# A helical minibinder against a thioredoxin-dependent peroxiredoxin

The binder covered a largely hydrophobic surface of its target, a thioredoxin-dependent peroxiredoxin, where exposed loops meet a strand and neighbouring helices.

Target sequence: MPVQVGDLAPDFTLTSQTGESVSLKDFRGNKAVVLYFYPKDDTPGCTAEACAFRDSYTIFQETGAEVIGVSADSPDEHQKFVGKYNLPFTLLSDKGNQVRKLYGVPATLWILPGRVTYVIDNQGVVRHIFDSMLDFKGHVDEALKTLRSMSAV

Starting binder, 91 residues: DEEDEEEEYEREYEELEEEFRASIEVFIEYMPQFRIALRRAAREGNPKVYRKILIKMLYFIIEFMRFMEKNQREMEELRRRHRRRRHRRRR

Helix 1 of the binder lay against target Pro44, Leu112, Met133, Leu134 and Phe136, while helix 2 reached target Leu109 and the stretch from Ser132 to Asp135. Every structure here was predicted, and every verdict on binding was computed from those models rather than measured. Each step mutated the binder and was compared with the baseline, the best design up to that point.

## Helix 1 beside target Phe136 and Lys137

Step 1 combined Glu19Tyr, Glu74Ser and Arg89His, and came out ahead in the prediction. Binder Glu19 had hydrogen-bonded to the backbone of target Lys137, but sat near the like charge of Asp135. Tyrosine instead packed against target Ala48, Ala52, Phe136 and Lys137. Positions 74 and 89 on helix 2 made no lasting contact, so relief of repulsion or added packing at 19 was the likeliest explanation. All three mutations entered the baseline.

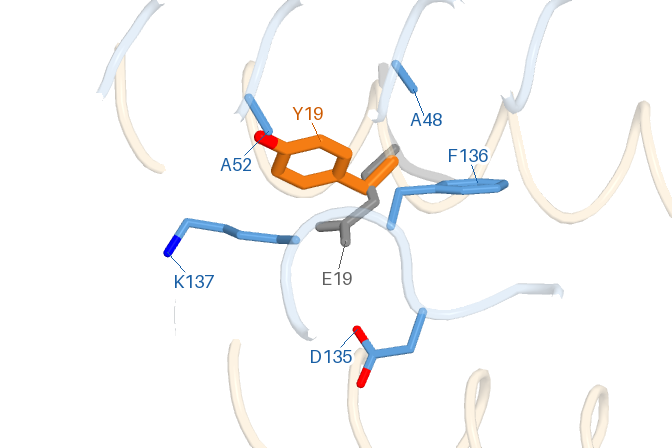
Glu19Tyr, with the old side chain in gray, the new one in orange, and target Ala48, Ala52, Asp135, Phe136 and Lys137 in blue. In every panel, a dashed line is a polar contact in that particular model; only those that persist from model to model count as bonds in the text.

In step 2, Tyr19Gly with Ser23Ala scored about level with the baseline, which was kept. Glycine only grazed target Phe136, position 23 stayed in light contact, and binder Ala22 regained packing on target Pro44. Since the ring could go without a net cost, removing glutamate may have mattered more in step 1 than adding tyrosine, unless the other changes here compensated.

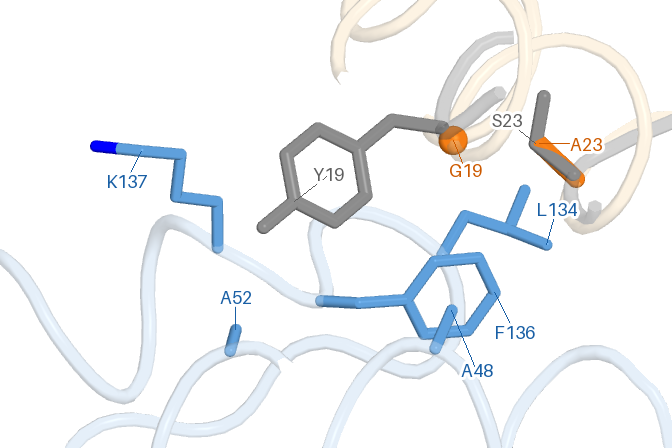
Tyr19Gly and Ser23Ala with target Ala48, Ala52, Leu134, Phe136 and Lys137.

Glu15Trp, Tyr19Phe and Glu63Ile made up step 3, a large predicted loss. The binder could not be placed reliably, so its new contacts were unknown. In the baseline, Glu63 on helix 2 hydrogen-bonded to target Ser132 and to the backbone of Met133 and Leu134. An isoleucine side chain cannot make such bonds, a plausible cause, although the two helix 1 mutations may have contributed.

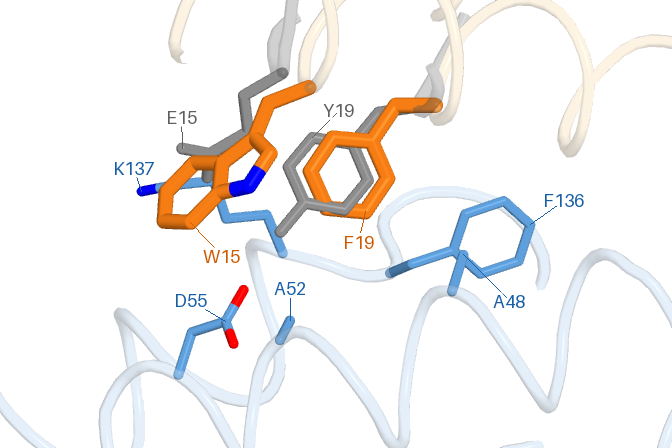
Tyr19Phe and Glu15Trp near target Ala48, Ala52, Asp55, Phe136 and Lys137.

## The target loop from Thr108 to Pro113

Step 4 paired Lys56Gln with Phe64Ala, both on helix 2, and scored far above the baseline, replacing it. Gln56 brushed target Ile111 and Leu112, where lysine had made no steady contact, while Ala64 gave up most of the packing on target Leu134. Binder Tyr30 gained target Pro113 and binder Phe60 gained Leu112, as contacts with target Thr108 and Leu109 were lost. Removing a bulky ring may have let the helices settle differently against the loop, but neither mutation was tested alone.

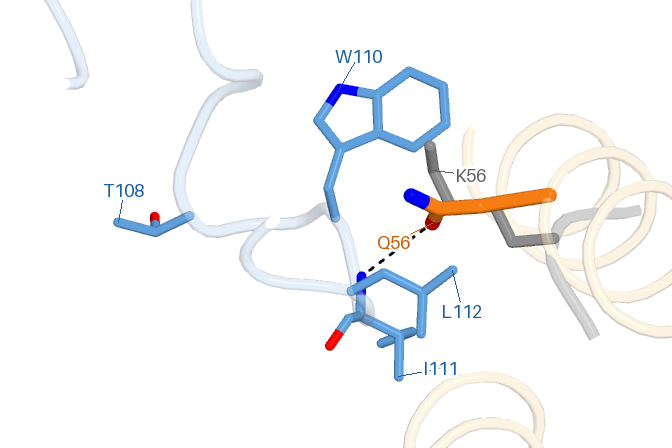
Lys56Gln beside target Thr108, Trp110, Ile111 and Leu112.

Ser23Ala, Tyr30Lys and Gln56Glu, in step 5, were predicted to destabilize the complex. Binder Tyr30 had spread across target Leu112, Pro113 and Met133; lysine kept only Leu112 and added a hydrogen bond to the Ile111 backbone. Ala23 lost serine's bond to the target Leu134 backbone, and Glu56 packed against target Thr108. A broad ring probably suited this nonpolar patch better than a thin, charged chain.

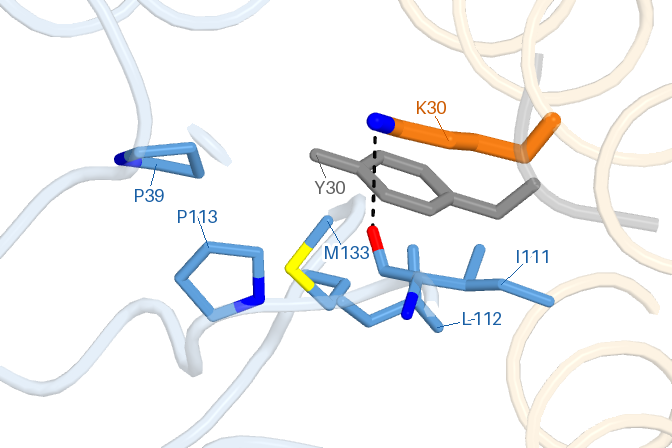
Tyr30Lys among target Pro39, Ile111, Leu112, Pro113 and Met133.

Step 6, Ala41Leu on helix 1 with Ile55Arg on helix 2, came out far behind in the prediction. Neither position made steady contact with the target before or after, so direct contacts did not explain the result. Elsewhere, binder Ser23, Tyr30 and Phe34 lost their respective interactions with the target Leu134 backbone, Pro113 and Leu112, perhaps because the binder's own helical packing had shifted.

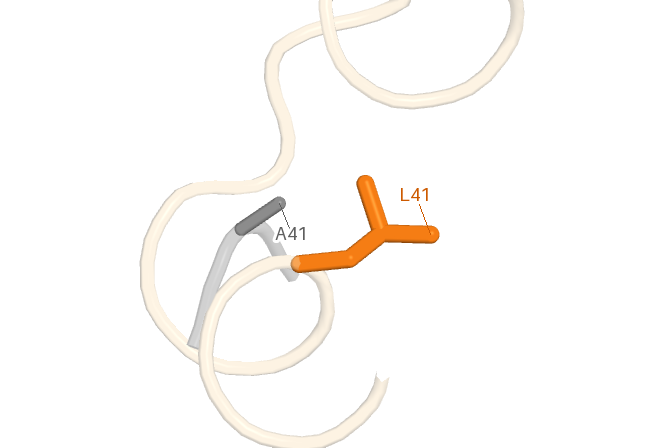
Ala41Leu, with the old binder laid onto the new pose and no target residue near enough to draw.

With Val26Ala, Phe27Met and Gln56Arg, step 7 scored below the baseline. Shortening binder Val26 removed most of its packing against target Leu134 and Phe136, and Arg56 merely skimmed target Thr108. Met27 did pack against Leu134, and binder Tyr30 traded target Pro113 for a hydrogen bond to Arg115. These additions apparently did not make up for the lost nonpolar contact.

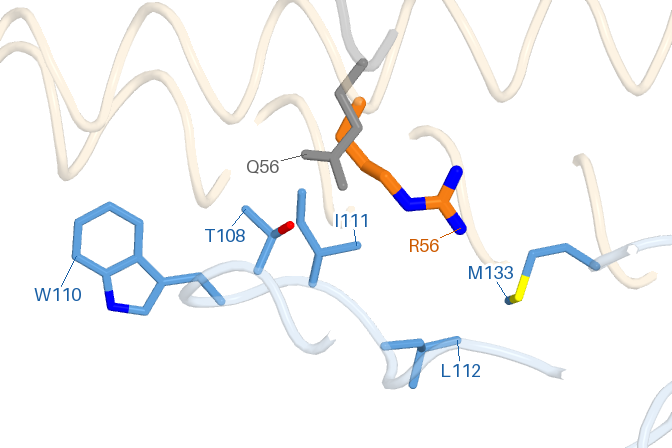
Gln56Arg near target Thr108, Trp110, Ile111, Leu112 and Met133.

## The patch around target Pro44 and Ala48

Step 8 introduced Ala22Val, Ser23Ala and Ile28Arg on helix 1, for a predicted gain. Binder Ala22 had touched only target Phe136, whereas valine spanned target Pro44 and Phe136. Ala23 kept packing on target Leu134 without serine's hydrogen bond, and position 28 stayed out of contact. Binder Lys52 also picked up target Leu109. Because Ser23Ala had already appeared in a level and a losing variant, the fuller fit of valine was the likelier contributor. All three mutations were carried forward.

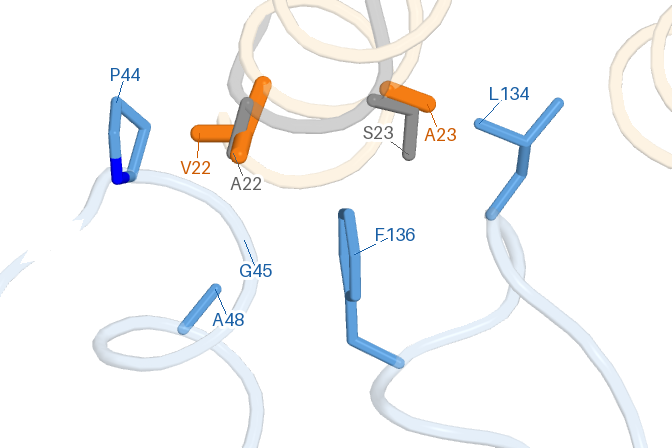
Ala22Val and Ser23Ala with target Pro44, Gly45, Ala48, Leu134 and Phe136.

Tyr19Thr, Val49Met and Lys52Val put step 9 far behind in the prediction. Threonine kept only a faint touch on target Phe136, where tyrosine had covered target Ala48, Phe136 and Lys137. On helix 2, Met49 gained packing on target Trp110, but Val52 lost Leu109. Since glycine had been tolerated at 19 in an earlier baseline, the missing ring was not a sufficient explanation; two new β-branched residues may also have strained the helices.

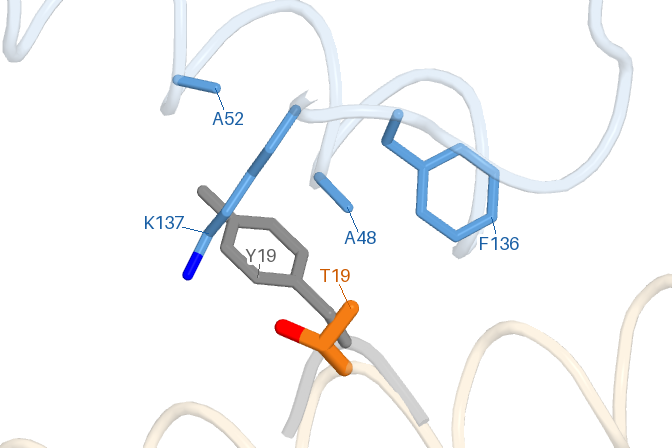
Tyr19Thr beside target Ala48, Ala52, Phe136 and Lys137.

## Both helices around target Ser132 to Phe136

Step 10, Val22Ser with Glu63Tyr, scored far below the baseline. No dependable binding arrangement emerged, leaving only the old contacts to reason from. Serine offered less nonpolar surface to target Pro44 and Phe136, and tyrosine was unlikely to reproduce the carboxylate's hydrogen bonds to target Ser132 and the adjacent backbone.

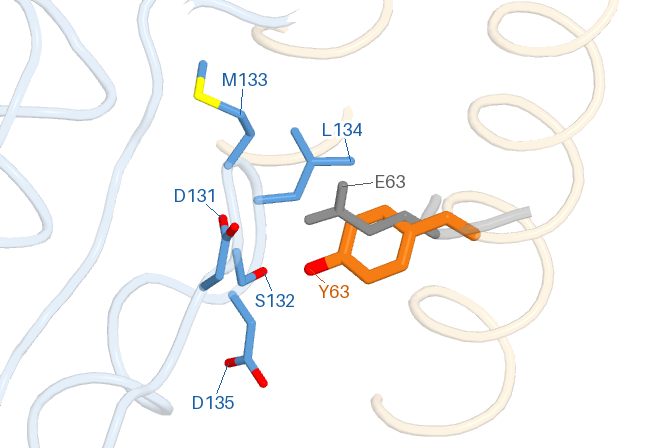
Glu63Tyr, with the variant laid onto the earlier design's pose, beside target Asp131 to Asp135.

In step 11, Val22Asp, Val26Asp and Ala37Gly were predicted to destabilize the complex greatly. Asp22 kept target Pro44 but lost Phe136. Asp26 formed a salt bridge with target Arg115 and a hydrogen bond to the target Gly45 backbone, yet lost Leu134, while Gly37 nearly let go of target Ile111. Stripping water from two carboxylates on a hydrophobic surface probably cost more than the new polar bonds returned.

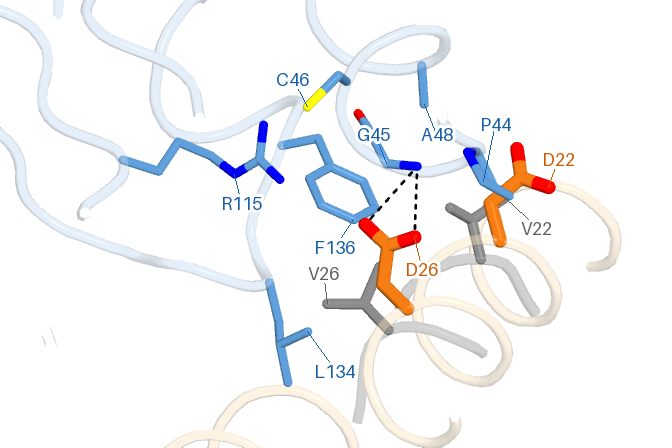
Val26Asp and Val22Asp near target Pro44, Gly45, Arg115, Leu134 and Phe136.

Val22Thr, Glu63Ile and Ala64Gly gave a large predicted loss in step 12. Threonine, similar in shape to valine, preserved the contacts with target Pro44 and Phe136, and position 64 remained marginal. Ile63 lost all of glutamate's hydrogen bonds and scarcely reached target Leu134. That was the clearest change at the interface, though glycine may also have loosened helix 2.

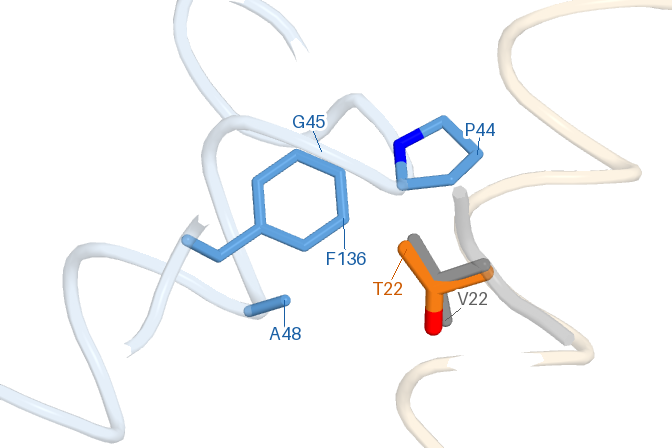
Val22Thr with target Pro44, Gly45, Ala48 and Phe136.

Step 13 joined Glu63Met to Phe67Arg and fell far behind in the prediction. Methionine packed against target Met133 but made none of the former hydrogen bonds. Arg67 added packing on target Leu134 and a salt bridge with Asp135, while binder Lys70 lost its own bridge to that residue. One ion pair thus replaced another, which seemingly left little to offset the change at 63.

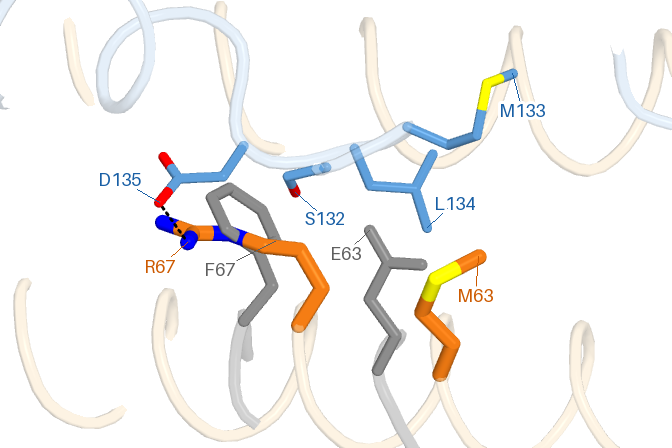
Glu63Met and Phe67Arg along target Ser132, Met133, Leu134 and Asp135.

## The binder's aromatic side chains

Tyr19Ile, Tyr30Trp and Phe60Leu, tried in step 14, scored far below the baseline. Ile19 retained only target Lys137. Trp30 held target Leu112 and Pro113 but exchanged Met133 for Ile111. Binder Phe60 had linked target Leu112 and Leu134, whereas leucine touched just Met133. All the replacements were hydrophobic, which suggested that shape and reach mattered as well.

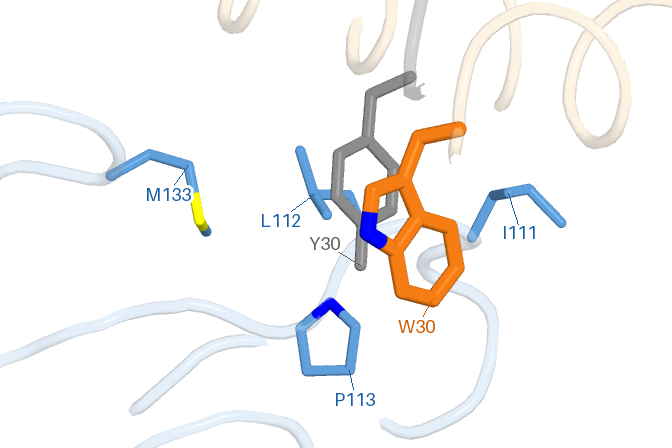
Tyr30Trp among target Ile111, Leu112, Pro113 and Met133.

Step 15 brought Tyr19Asp, Glu25Gln and Phe60Leu, and a predicted loss. Asp19 formed a salt bridge with target Lys137 but gave up target Ala48 and Phe136. Gln25 packed on target Pro44 as glutamate had, and Leu60 kept target Leu134 while again missing Leu112. The return of an acid at 19, the shorter reach at 60, or both may have been responsible.

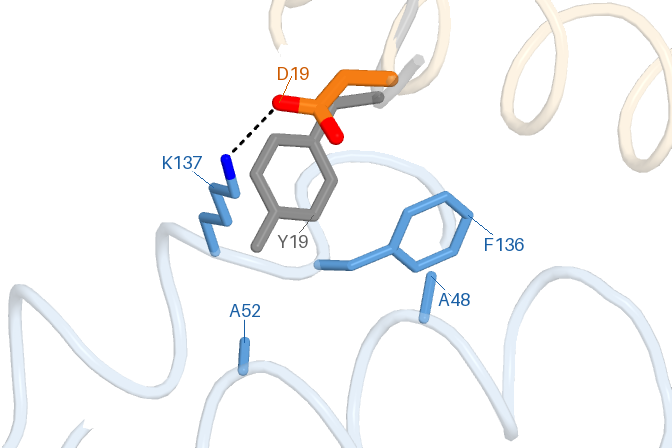
Tyr19Asp beside target Ala48, Ala52, Phe136 and Lys137.

With Ala23Pro, Tyr30Phe and Glu63Asp, step 16 came out far behind in the prediction. Aspartate preserved the hydrogen bonds to target Ser132 and the Met133 and Leu134 backbone, so those bonds alone were not enough. Phe30 lost target Pro113 and Met133. Pro23 added contact with target Phe136, but proline tends to disrupt a helix, making it a reasonable suspect alongside the reduced packing at 30.

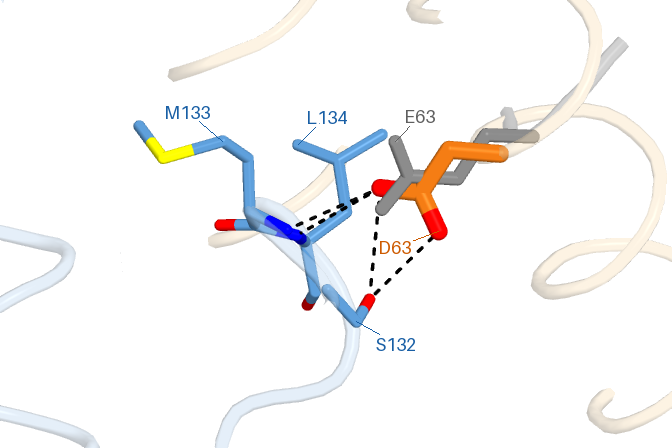
Glu63Asp with target Ser132, Met133 and Leu134.

In step 17, Glu15Arg, Phe34Val and Phe67His produced a large predicted loss. The binder's placement was too uncertain to read new contacts. Previously, binder Phe34 had rested on target Ile111 and Leu112, and binder Phe67 on Asp135, while Glu15 had hardly met target Lys137. Replacing both phenylalanines may have removed a support from each helix.

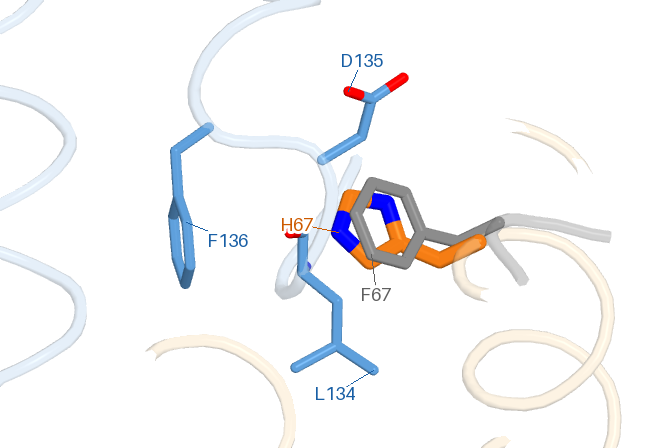
Phe67His near target Leu134, Asp135 and Phe136.

Step 18 combined Val22Glu, Phe34Asn and Phe67Trp, and scored far below the baseline. Again no trustworthy model of the complex resulted. Polar side chains at 22 and 34 were probably poor partners for target Pro44, Phe136, Ile111 and Leu112, but their effect could not be separated from that of the larger ring at 67.

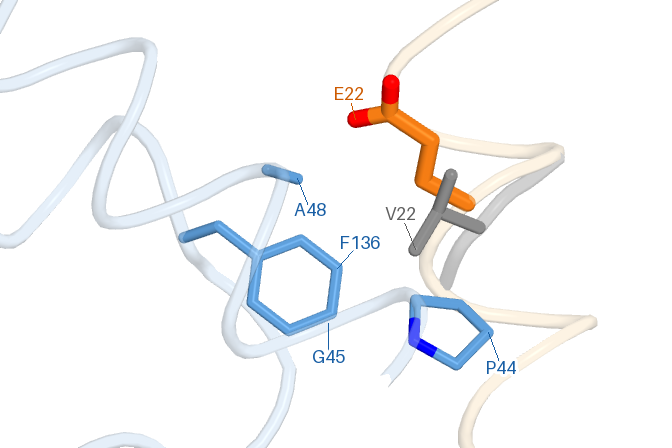
Val22Glu beside target Pro44, Gly45, Ala48 and Phe136.

## The interface as a whole

The best design was the baseline set in step 8, which came out far ahead of the start in the prediction, with a confidently modelled interface. It carried Glu19Tyr, Ala22Val, Ser23Ala, Ile28Arg, Lys56Gln, Phe64Ala, Glu74Ser and Arg89His.

Final binder: DEEDEEEEYEREYEELEEYFRVAIEVFREYMPQFRIALRRAAREGNPKVYRKILIQMLYFIIEAMRFMEKNQRSMEELRRRHRRRRHRHRR

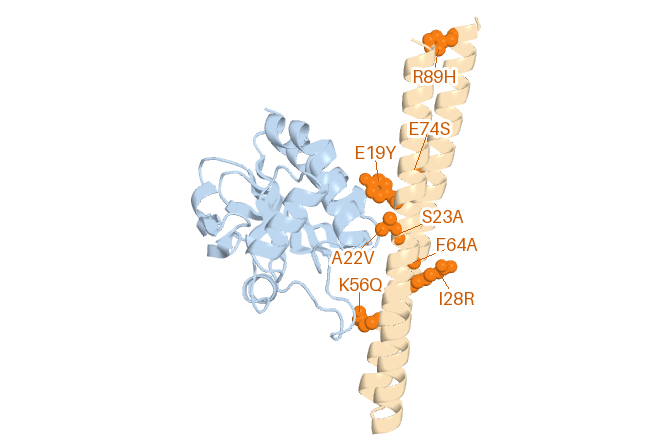
The final complex, with the target in pale blue, the binder in pale orange, and side chains that differ from the start as orange spheres.

Because mutations always came in groups, preferences at single positions remained inferences. On binder helix 1, the predictions favored compact nonpolar side chains, Val22 and Val26, against target Pro44, Leu134 and Phe136. They favored aromatic rings at binder positions 30, 34 and 60, around target Leu112. At 19 they favored tyrosine over an acid, although glycine was tolerated once.

On helix 2, they favored Glu63 bonded to target Ser132 and the neighbouring backbone, since every variant that replaced it fell far behind. They also favored neutral Gln56 together with small Ala64, and the retention of binder Phe67 and Lys70 beside target Asp135. They went against variants that put charges on the hydrophobic patches or proline within helix 1, or that traded established packing for a new salt bridge.